# Varying a minibinder against dTDP-fucosamine acetyltransferase

The target, dTDP-fucosamine acetyltransferase, is an enzyme that acetylates a nucleotide-linked amino sugar. The site studied here spans helices and loops, with acidic, basic and nonpolar side chains.

Target sequence: MSATHDQTSIRTATPDDVSAMLTFDAYASTDARRGQFLGESVDQQQCQVAVQSGVVIGYVVLTYSFFDYGFINLVVVAPGYQRQGIARRLLLAAEARCTTQKLFISTNQSNLPSRRLILKAGFEPSGVIENLDEQDPELVYFKRIR

Starting 70-residue minibinder: MKDPKKMSVEELLEVIREAIEKYGNLPEMASSLKILLRRVREAKTPEDALVYFGQAIGTVEIAEEKAAAQ

Co-folded model of the target and the binder:
Amino acid sequence: MSATHDQTSIRTATPDDVSAMLTFDAYASTDARRGQFLGESVDQQQCQVAVQSGVVIGYVVLTYSFFDYGFINLVVVAPGYQRQGIARRLLLAAEARCTTQKLFISTNQSNLPSRRLILKAGFEPSGVIENLDEQDPELVYFKRIR
Amino acid sequence: MKDPKKMSVEELLEVIREAIEKYGNLPEMASSLKILLRRVREAKTPEDALVYFGQAIGTVEIAEEKAAAQ
Repeated sequence: MSATHDQTSIRTATPDDVSAMLTFDAYASTDARRGQFLGESVDQQQCQVAVQSGVVIGYVVLTYSFFDYGFINLVVVAPGYQRQGIARRLLLAAEARCTTQKLFISTNQSNLPSRRLILKAGFEPSGVIENLDEQDPELVYFKRIR
Repeated sequence: MKDPKKMSVEELLEVIREAIEKYGNLPEMASSLKILLRRVREAKTPEDALVYFGQAIGTVEIAEEKAAAQ
């Protein structure tokens, strides 16, 4: 364990964490469906949180709704805590919890920072879904995990 | 640059336009930034606009890293 960033840890979310997650997630604060999805994901133990100095600063949601394989639905890091490697740690934590030997994630073609993060985490391209957003296809990525 | 939360949509768009002009010789970066310009322009809420703007800033940072490595 390194002393650098030693106050950041990742653990399974509990219902008490949901209000903090909603605080820094811009989509969740304006879309009740996302807030409900997060609450359900926490209740089903499908969500992990990053905690720094007792404060929830990020989360990841892993589901099994993509052809019954693991799928990372959401990775969110609070704006004041970005560029500290937290998103990558959340991806790796989701991978470690994944019970299938194949794991998927996706992002829009225009989201170059996310694409770079996904590739650095060891995923590889695995398809494109057109027409979810106009002229900005969803790139699907795959990682074989043991 | 001032706090993006205090910037008008037009100010956000201008930052992205300048980035497109500066990094037009990097096709993948320019393509990403052009899509993000449209997403900011068409955003339905200020919060959505800021998300896409943040992605544009992250793209600029990648472009700057590549230029520095040249």

All structures and effects on binding came from computed models of the complex, and none were measured. Each candidate was built from, and compared with, the best design so far, called the parent.

At the start, the binder's second helix lay along target Ser110, Leu112, Asp133 and Asp136. Its third helix ran from target Tyr27 past Asn111 to Arg83 and Arg116.

## Ser32Arg and Asp48Glu

Given Ser32Arg and Asp48Glu, the model expected greatly diminished binding. In the parent, Ser32 hydrogen-bonded to the backbone of target Ser110, and Asp48 rested against target Tyr27. The candidate could not be placed reliably, perhaps because arginine was too large for a spot so near the target backbone.

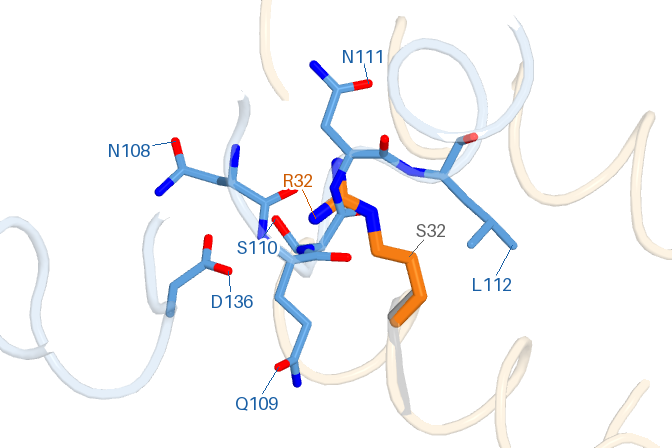
Ser32Arg overlaid on the parent's pose near target Ser110, with the old side chain gray, the new one orange and target residues blue. Throughout, dashed lines are the polar contacts of just the one model drawn; some don't hold up in repeat predictions, and the text doesn't count them.

## Arg39Glu and Glu47Asp

For Arg39Glu with Glu47Asp, the predicted call was sharply reduced binding. Arg39 had formed salt bridges with target Asp133 and Asp136, while Glu47 lay against target Ala26 and Thr30. No dependable complex emerged, plausibly because the two aspartates repelled the new glutamate.

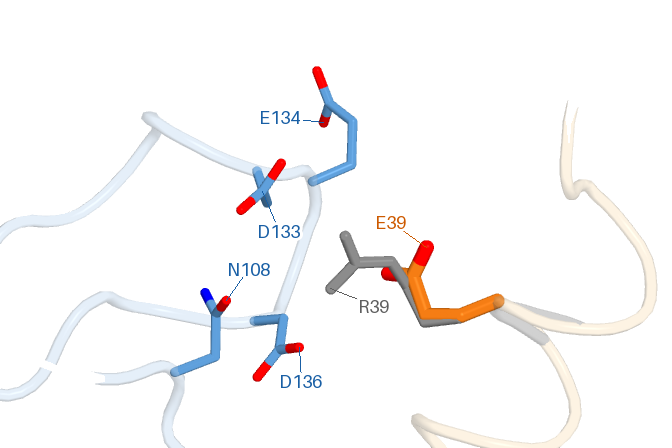
Arg39Glu overlaid on the parent's pose beside target Asp133 and Asp136.

## Gln55Ile and Glu61Lys

Looking at Gln55Ile and Glu61Lys, the computed verdict was strongly unfavorable. Gln55 had contacted target Asn111, and Glu61 had paired with target Arg83. Losing a polar partner for the asparagine and putting a positive charge by the arginine may both have contributed to the uncertain docking.

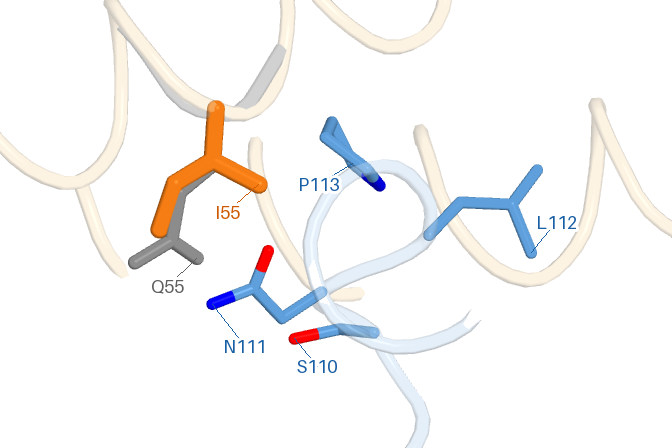
Gln55Ile overlaid on the parent's pose near target Asn111.

## Glu47Gly and Lys66Glu

Consider Glu47Gly and Lys66Glu, which greatly improved predicted binding. Lys66 had lacked a steady partner, but Glu66 formed a salt bridge with target Arg116. Binder Glu28 also engaged that arginine, while binder Glu65 switched from it to target Arg83. Gly47 only grazed the target helix where glutamate had rested.

Better charge matching is a likely explanation, though the glycine may also have helped. Both changes were carried forward.

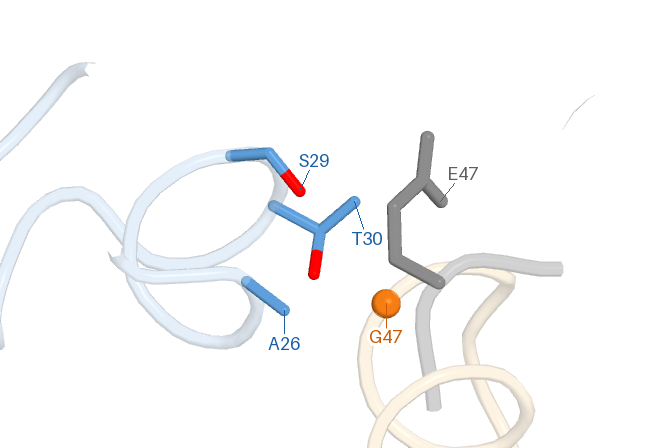
Glu47Gly beside target Ala26, Ser29 and Thr30.

## Pro46Gln and Val51Ile

With Pro46Gln and Val51Ile, modelled binding weakened substantially. Position 46 made no lasting contact either way. Ile51 kept valine's contact with target Tyr27 and added Ala26, but binder Thr45 and Asp48 came away from target Thr30 and Tyr27, respectively. The extra bulk or the missing proline may have shifted the start of the third helix.

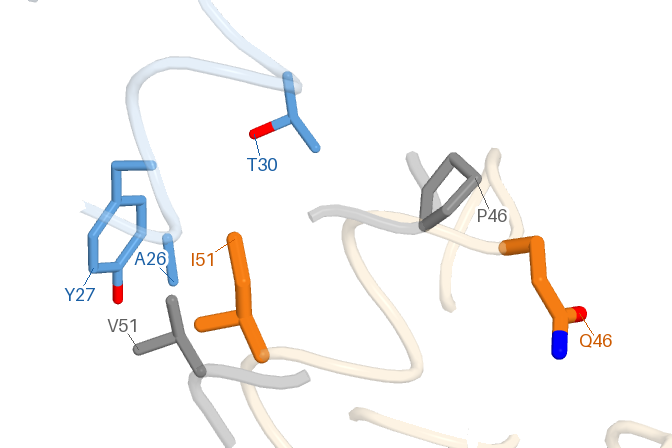
Val51Ile and Pro46Gln with target Ala26, Tyr27 and Thr30.

## Glu28Lys and Ser32Tyr

After Glu28Lys and Ser32Tyr, predicted affinity stood far below the parent's. Glu28 had bridged target Arg115 and Arg116, which would tend to repel lysine. Tyrosine probably crowded the spot where Ser32 had bonded to target Ser110, and the model found no convincing placement.

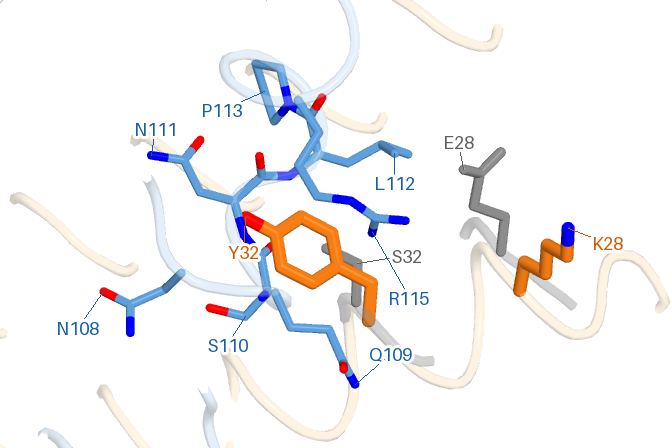
Ser32Tyr and Glu28Lys overlaid on the parent's pose near target Ser110, Leu112 and Arg115.

## Thr59Ile and Glu66Asp

Given Thr59Ile and Glu66Asp, the model expected much poorer binding. Thr59 had sat against target Leu112, and Glu66 had reached target Arg116. Isoleucine may have been too bulky or aspartate too short, but the pose was too uncertain to tell.

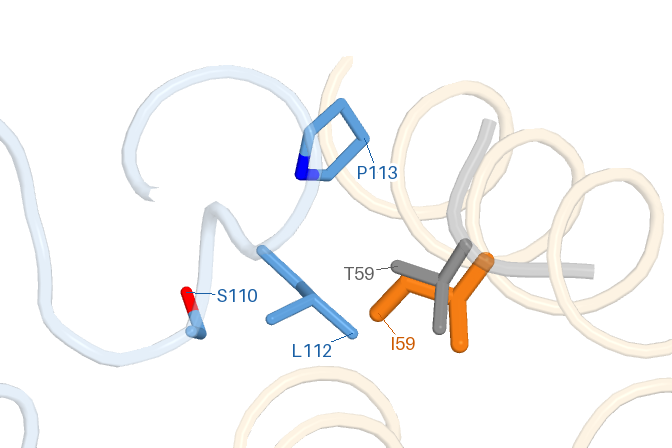
Thr59Ile with target Ser110, Leu112 and Pro113.

## Met29Ala, Asp48Met and Gln55His

For Met29Ala, Asp48Met and Gln55His, the prediction was enhanced binding. His55 kept glutamine's contact with target Asn111 and added a hydrogen bond. Met48 covered target Ala26 as well as Tyr27, a largely nonpolar patch that plausibly suited methionine better than aspartate.

Those gains apparently outweighed the losses: Ala29 only brushed target Leu112, binder Val51 left target Tyr27, and binder Glu65 released target Arg83. All three changes entered the parent together.

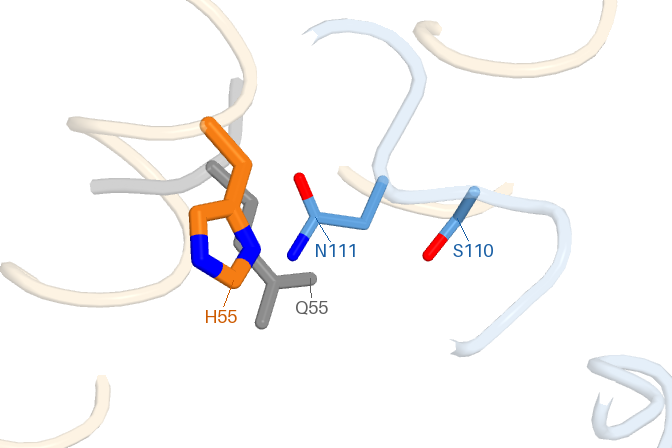
Gln55His beside target Ser110 and Asn111.

## Gly54Asp and Thr59Ile

On Gly54Asp and Thr59Ile, the computed verdict was heavily unfavorable. Gly54 had made no steady contact, whereas Thr59 had touched target Leu112. Isoleucine at 59 again coincided with unreliable docking, casting suspicion on it, although adding a charged side chain at 54 could also have hurt.

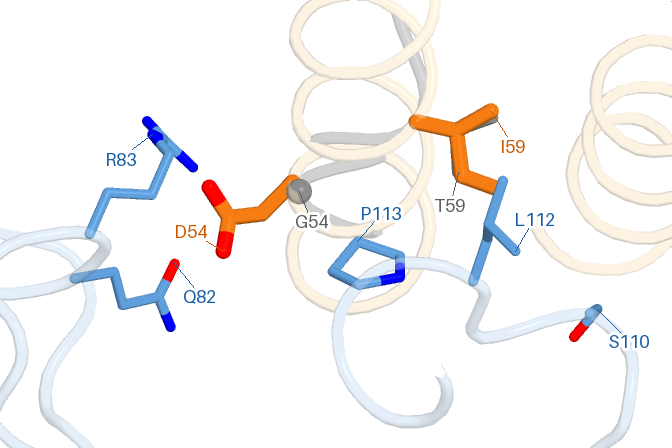
Thr59Ile and Gly54Asp overlaid on the parent's pose near target Arg83 and Leu112.

## Arg39Ala and Ile62Arg

Consider Arg39Ala and Ile62Arg, which made predicted binding far worse. Alanine removed the charge that had paired with target Asp133 and Asp136. Ile62 had nestled against target Leu112, Pro113 and Arg116, probably an unwelcoming place for another arginine. No trustworthy pose remained.

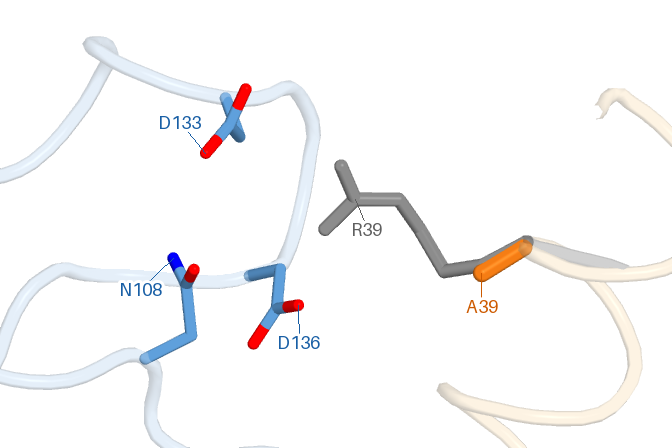
Arg39Ala overlaid on the parent's pose near target Asp133 and Asp136.

## Met7Leu and Ser31Glu

With Met7Leu and Ser31Glu, modelled binding fell steeply. Ser31 had only skimmed target Gln109, while Glu31 hydrogen-bonded to it and paired with target Arg115. Position 7 had no steady contact before or after.

Elsewhere, binder His55 lost its hydrogen bond to target Asn111, and binder Thr45 and Met48 parted from target Thr30 and Ala26, respectively. The local gains may have come at the expense of the overall fit.

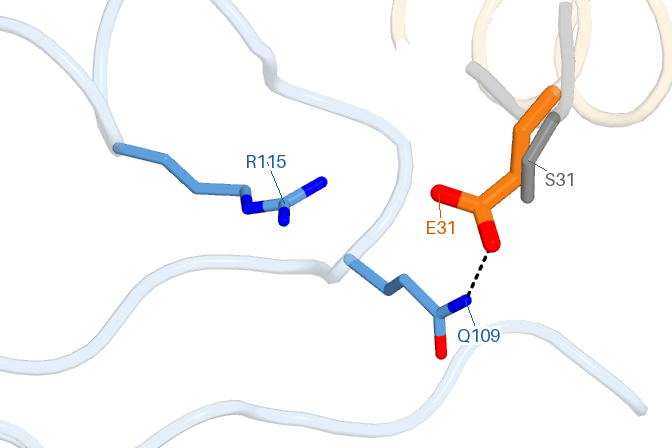
Ser31Glu with target Gln109 and Arg115.

## Arg39Asn and Ile57Ala

Arg39Asn and Ile57Ala left predicted affinity below the parent's. Asn39 hydrogen-bonded to target Asp136, probably a poor substitute for arginine's salt bridges, and Ala57 lost a faint contact with target Arg83. New contacts, including binder Arg38 with target Gln135, came alongside losses, including binder Thr45 with target Thr30.

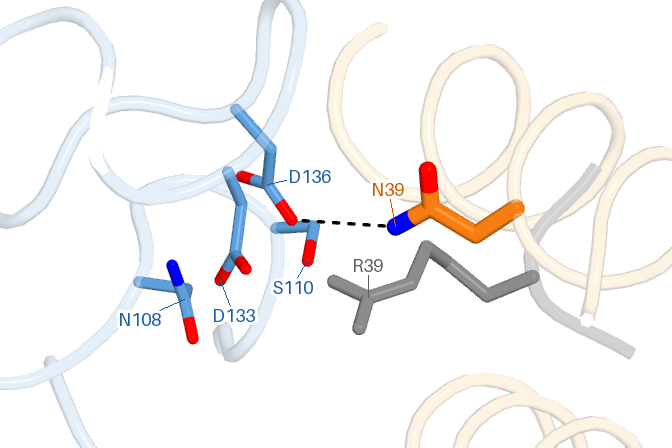
Arg39Asn beside target Asp133 and Asp136.

## Arg38Ala and Glu61Lys

Given Arg38Ala and Glu61Lys, the model expected diminished binding. Arg38 had hydrogen-bonded to the backbone of target Glu134, and Glu61 had formed a salt bridge with target Arg83. Neither replacement held a steady contact, so either loss could explain the decline.

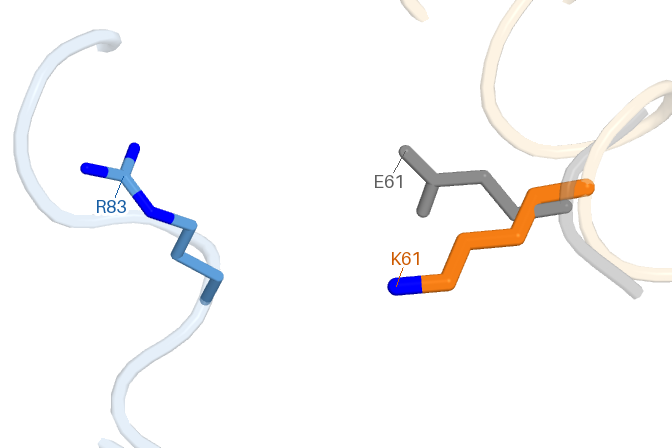
Glu61Lys with target Arg83.

## Ser32Gln and Glu61Leu

For Ser32Gln with Glu61Leu, the predicted call was much weaker binding. Glutamine needed more room than the serine tucked against target Ser110, and leucine could not keep the salt bridge to target Arg83. Either might explain why the binder found no clear placement.

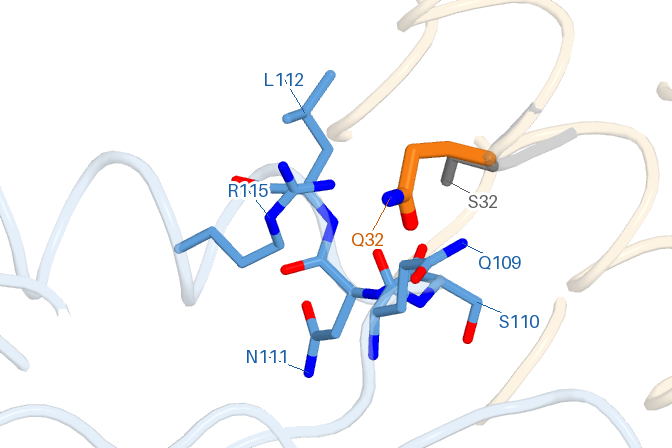
Ser32Gln overlaid on the parent's pose near target Ser110 and Leu112.

## Ile35His and Tyr52Val

Looking at Ile35His and Tyr52Val, the computed verdict was very unfavorable. Ile35 had pressed against target Ser110 and Asp136, while Tyr52 had only a glancing contact with target Tyr27. The docking became uncertain, perhaps because histidine fitted poorly or valine disturbed the binder's own packing.

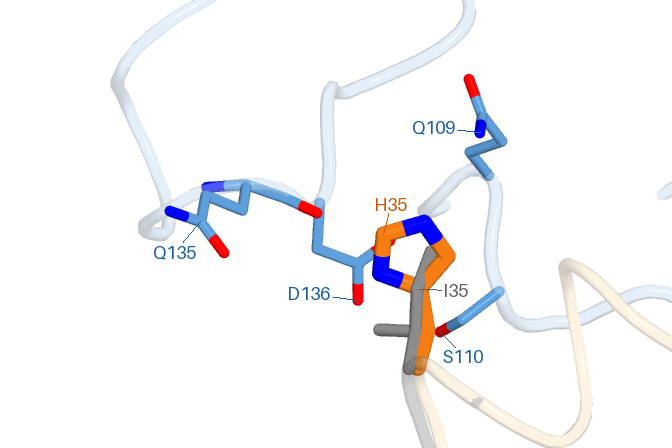
Ile35His overlaid on the parent's pose near target Ser110 and Asp136.

## Arg39His and Gly47Val

Consider Arg39His and Gly47Val, which severely worsened predicted binding. Histidine, shorter and mostly neutral, was unlikely to replace arginine at target Asp133 and Asp136. Valine added bulk where glycine had grazed target Ala26. No reliable complex was available to distinguish these effects.

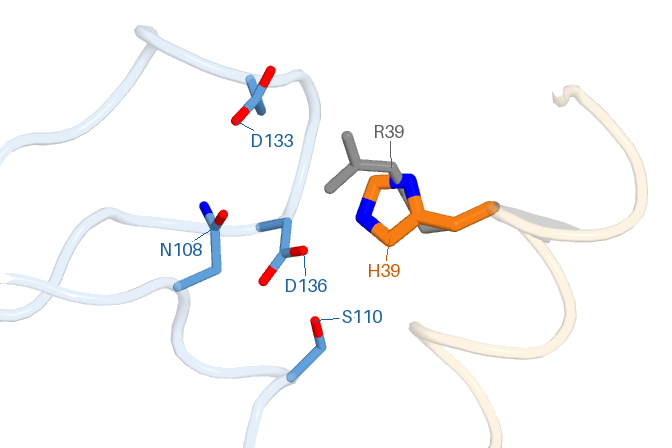
Arg39His overlaid on the parent's pose beside target Asp133 and Asp136.

## Ser31Leu and Arg39Lys

With Ser31Leu and Arg39Lys, modelled binding improved. Leu31 settled against target Gln109, which serine had scarcely reached. Lys39 lost arginine's packing against target Asp133 but kept the salt bridges to Asp133 and Asp136. Added surface contact with the charge preserved plausibly explains the gain, and both changes were kept.

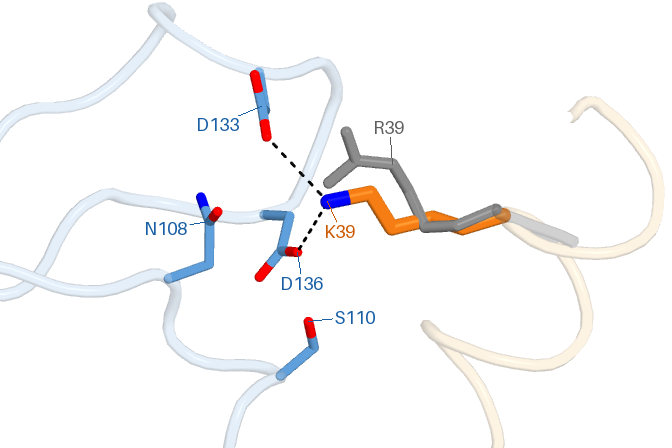
Arg39Lys beside target Asp133 and Asp136.

## The best design

The candidate with Ser31Leu and Arg39Lys was the best overall, ranking far above the start with a confidently predicted interface. It also carried Met29Ala, Glu47Gly, Asp48Met, Gln55His and Lys66Glu.

Final sequence: MKDPKKMSVEELLEVIREAIEKYGNLPEAALSLKILLRKVREAKTPGMALVYFGHAIGTVEIAEEEAAAQ

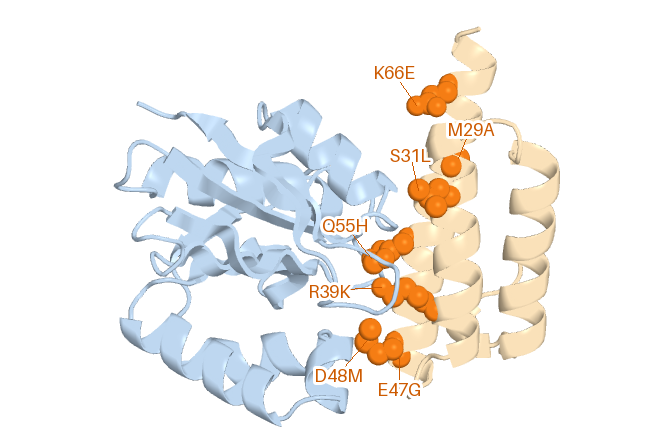
The final complex, with the target pale blue, the binder pale orange and side chains that differ from the start as orange spheres.

## What this target wants

Because changes always came in groups, preferences at single positions are inferences. The predictions favor matched charges: a long, positive side chain at binder position 39 for target Asp133 and Asp136, and glutamates at 28, 61 and 66 for the target's arginines.

They also favor a close fit around target residues 109 to 113. On the binder, that means a small serine at 32, leucines at 31 and 36, isoleucines at 35 and 62, threonine at 59 and a hydrogen-bonding histidine at 55. Farther out, binder Met48 covers target Ala26 and Tyr27, and binder Arg38 reaches the backbone of target Glu134.

The predictions argue against bulk at binder position 32, a neutral or acidic residue at 39, isoleucine at 59, and positive charges facing the target's arginines. They also caution against adding a contact in one place if established ones loosen elsewhere.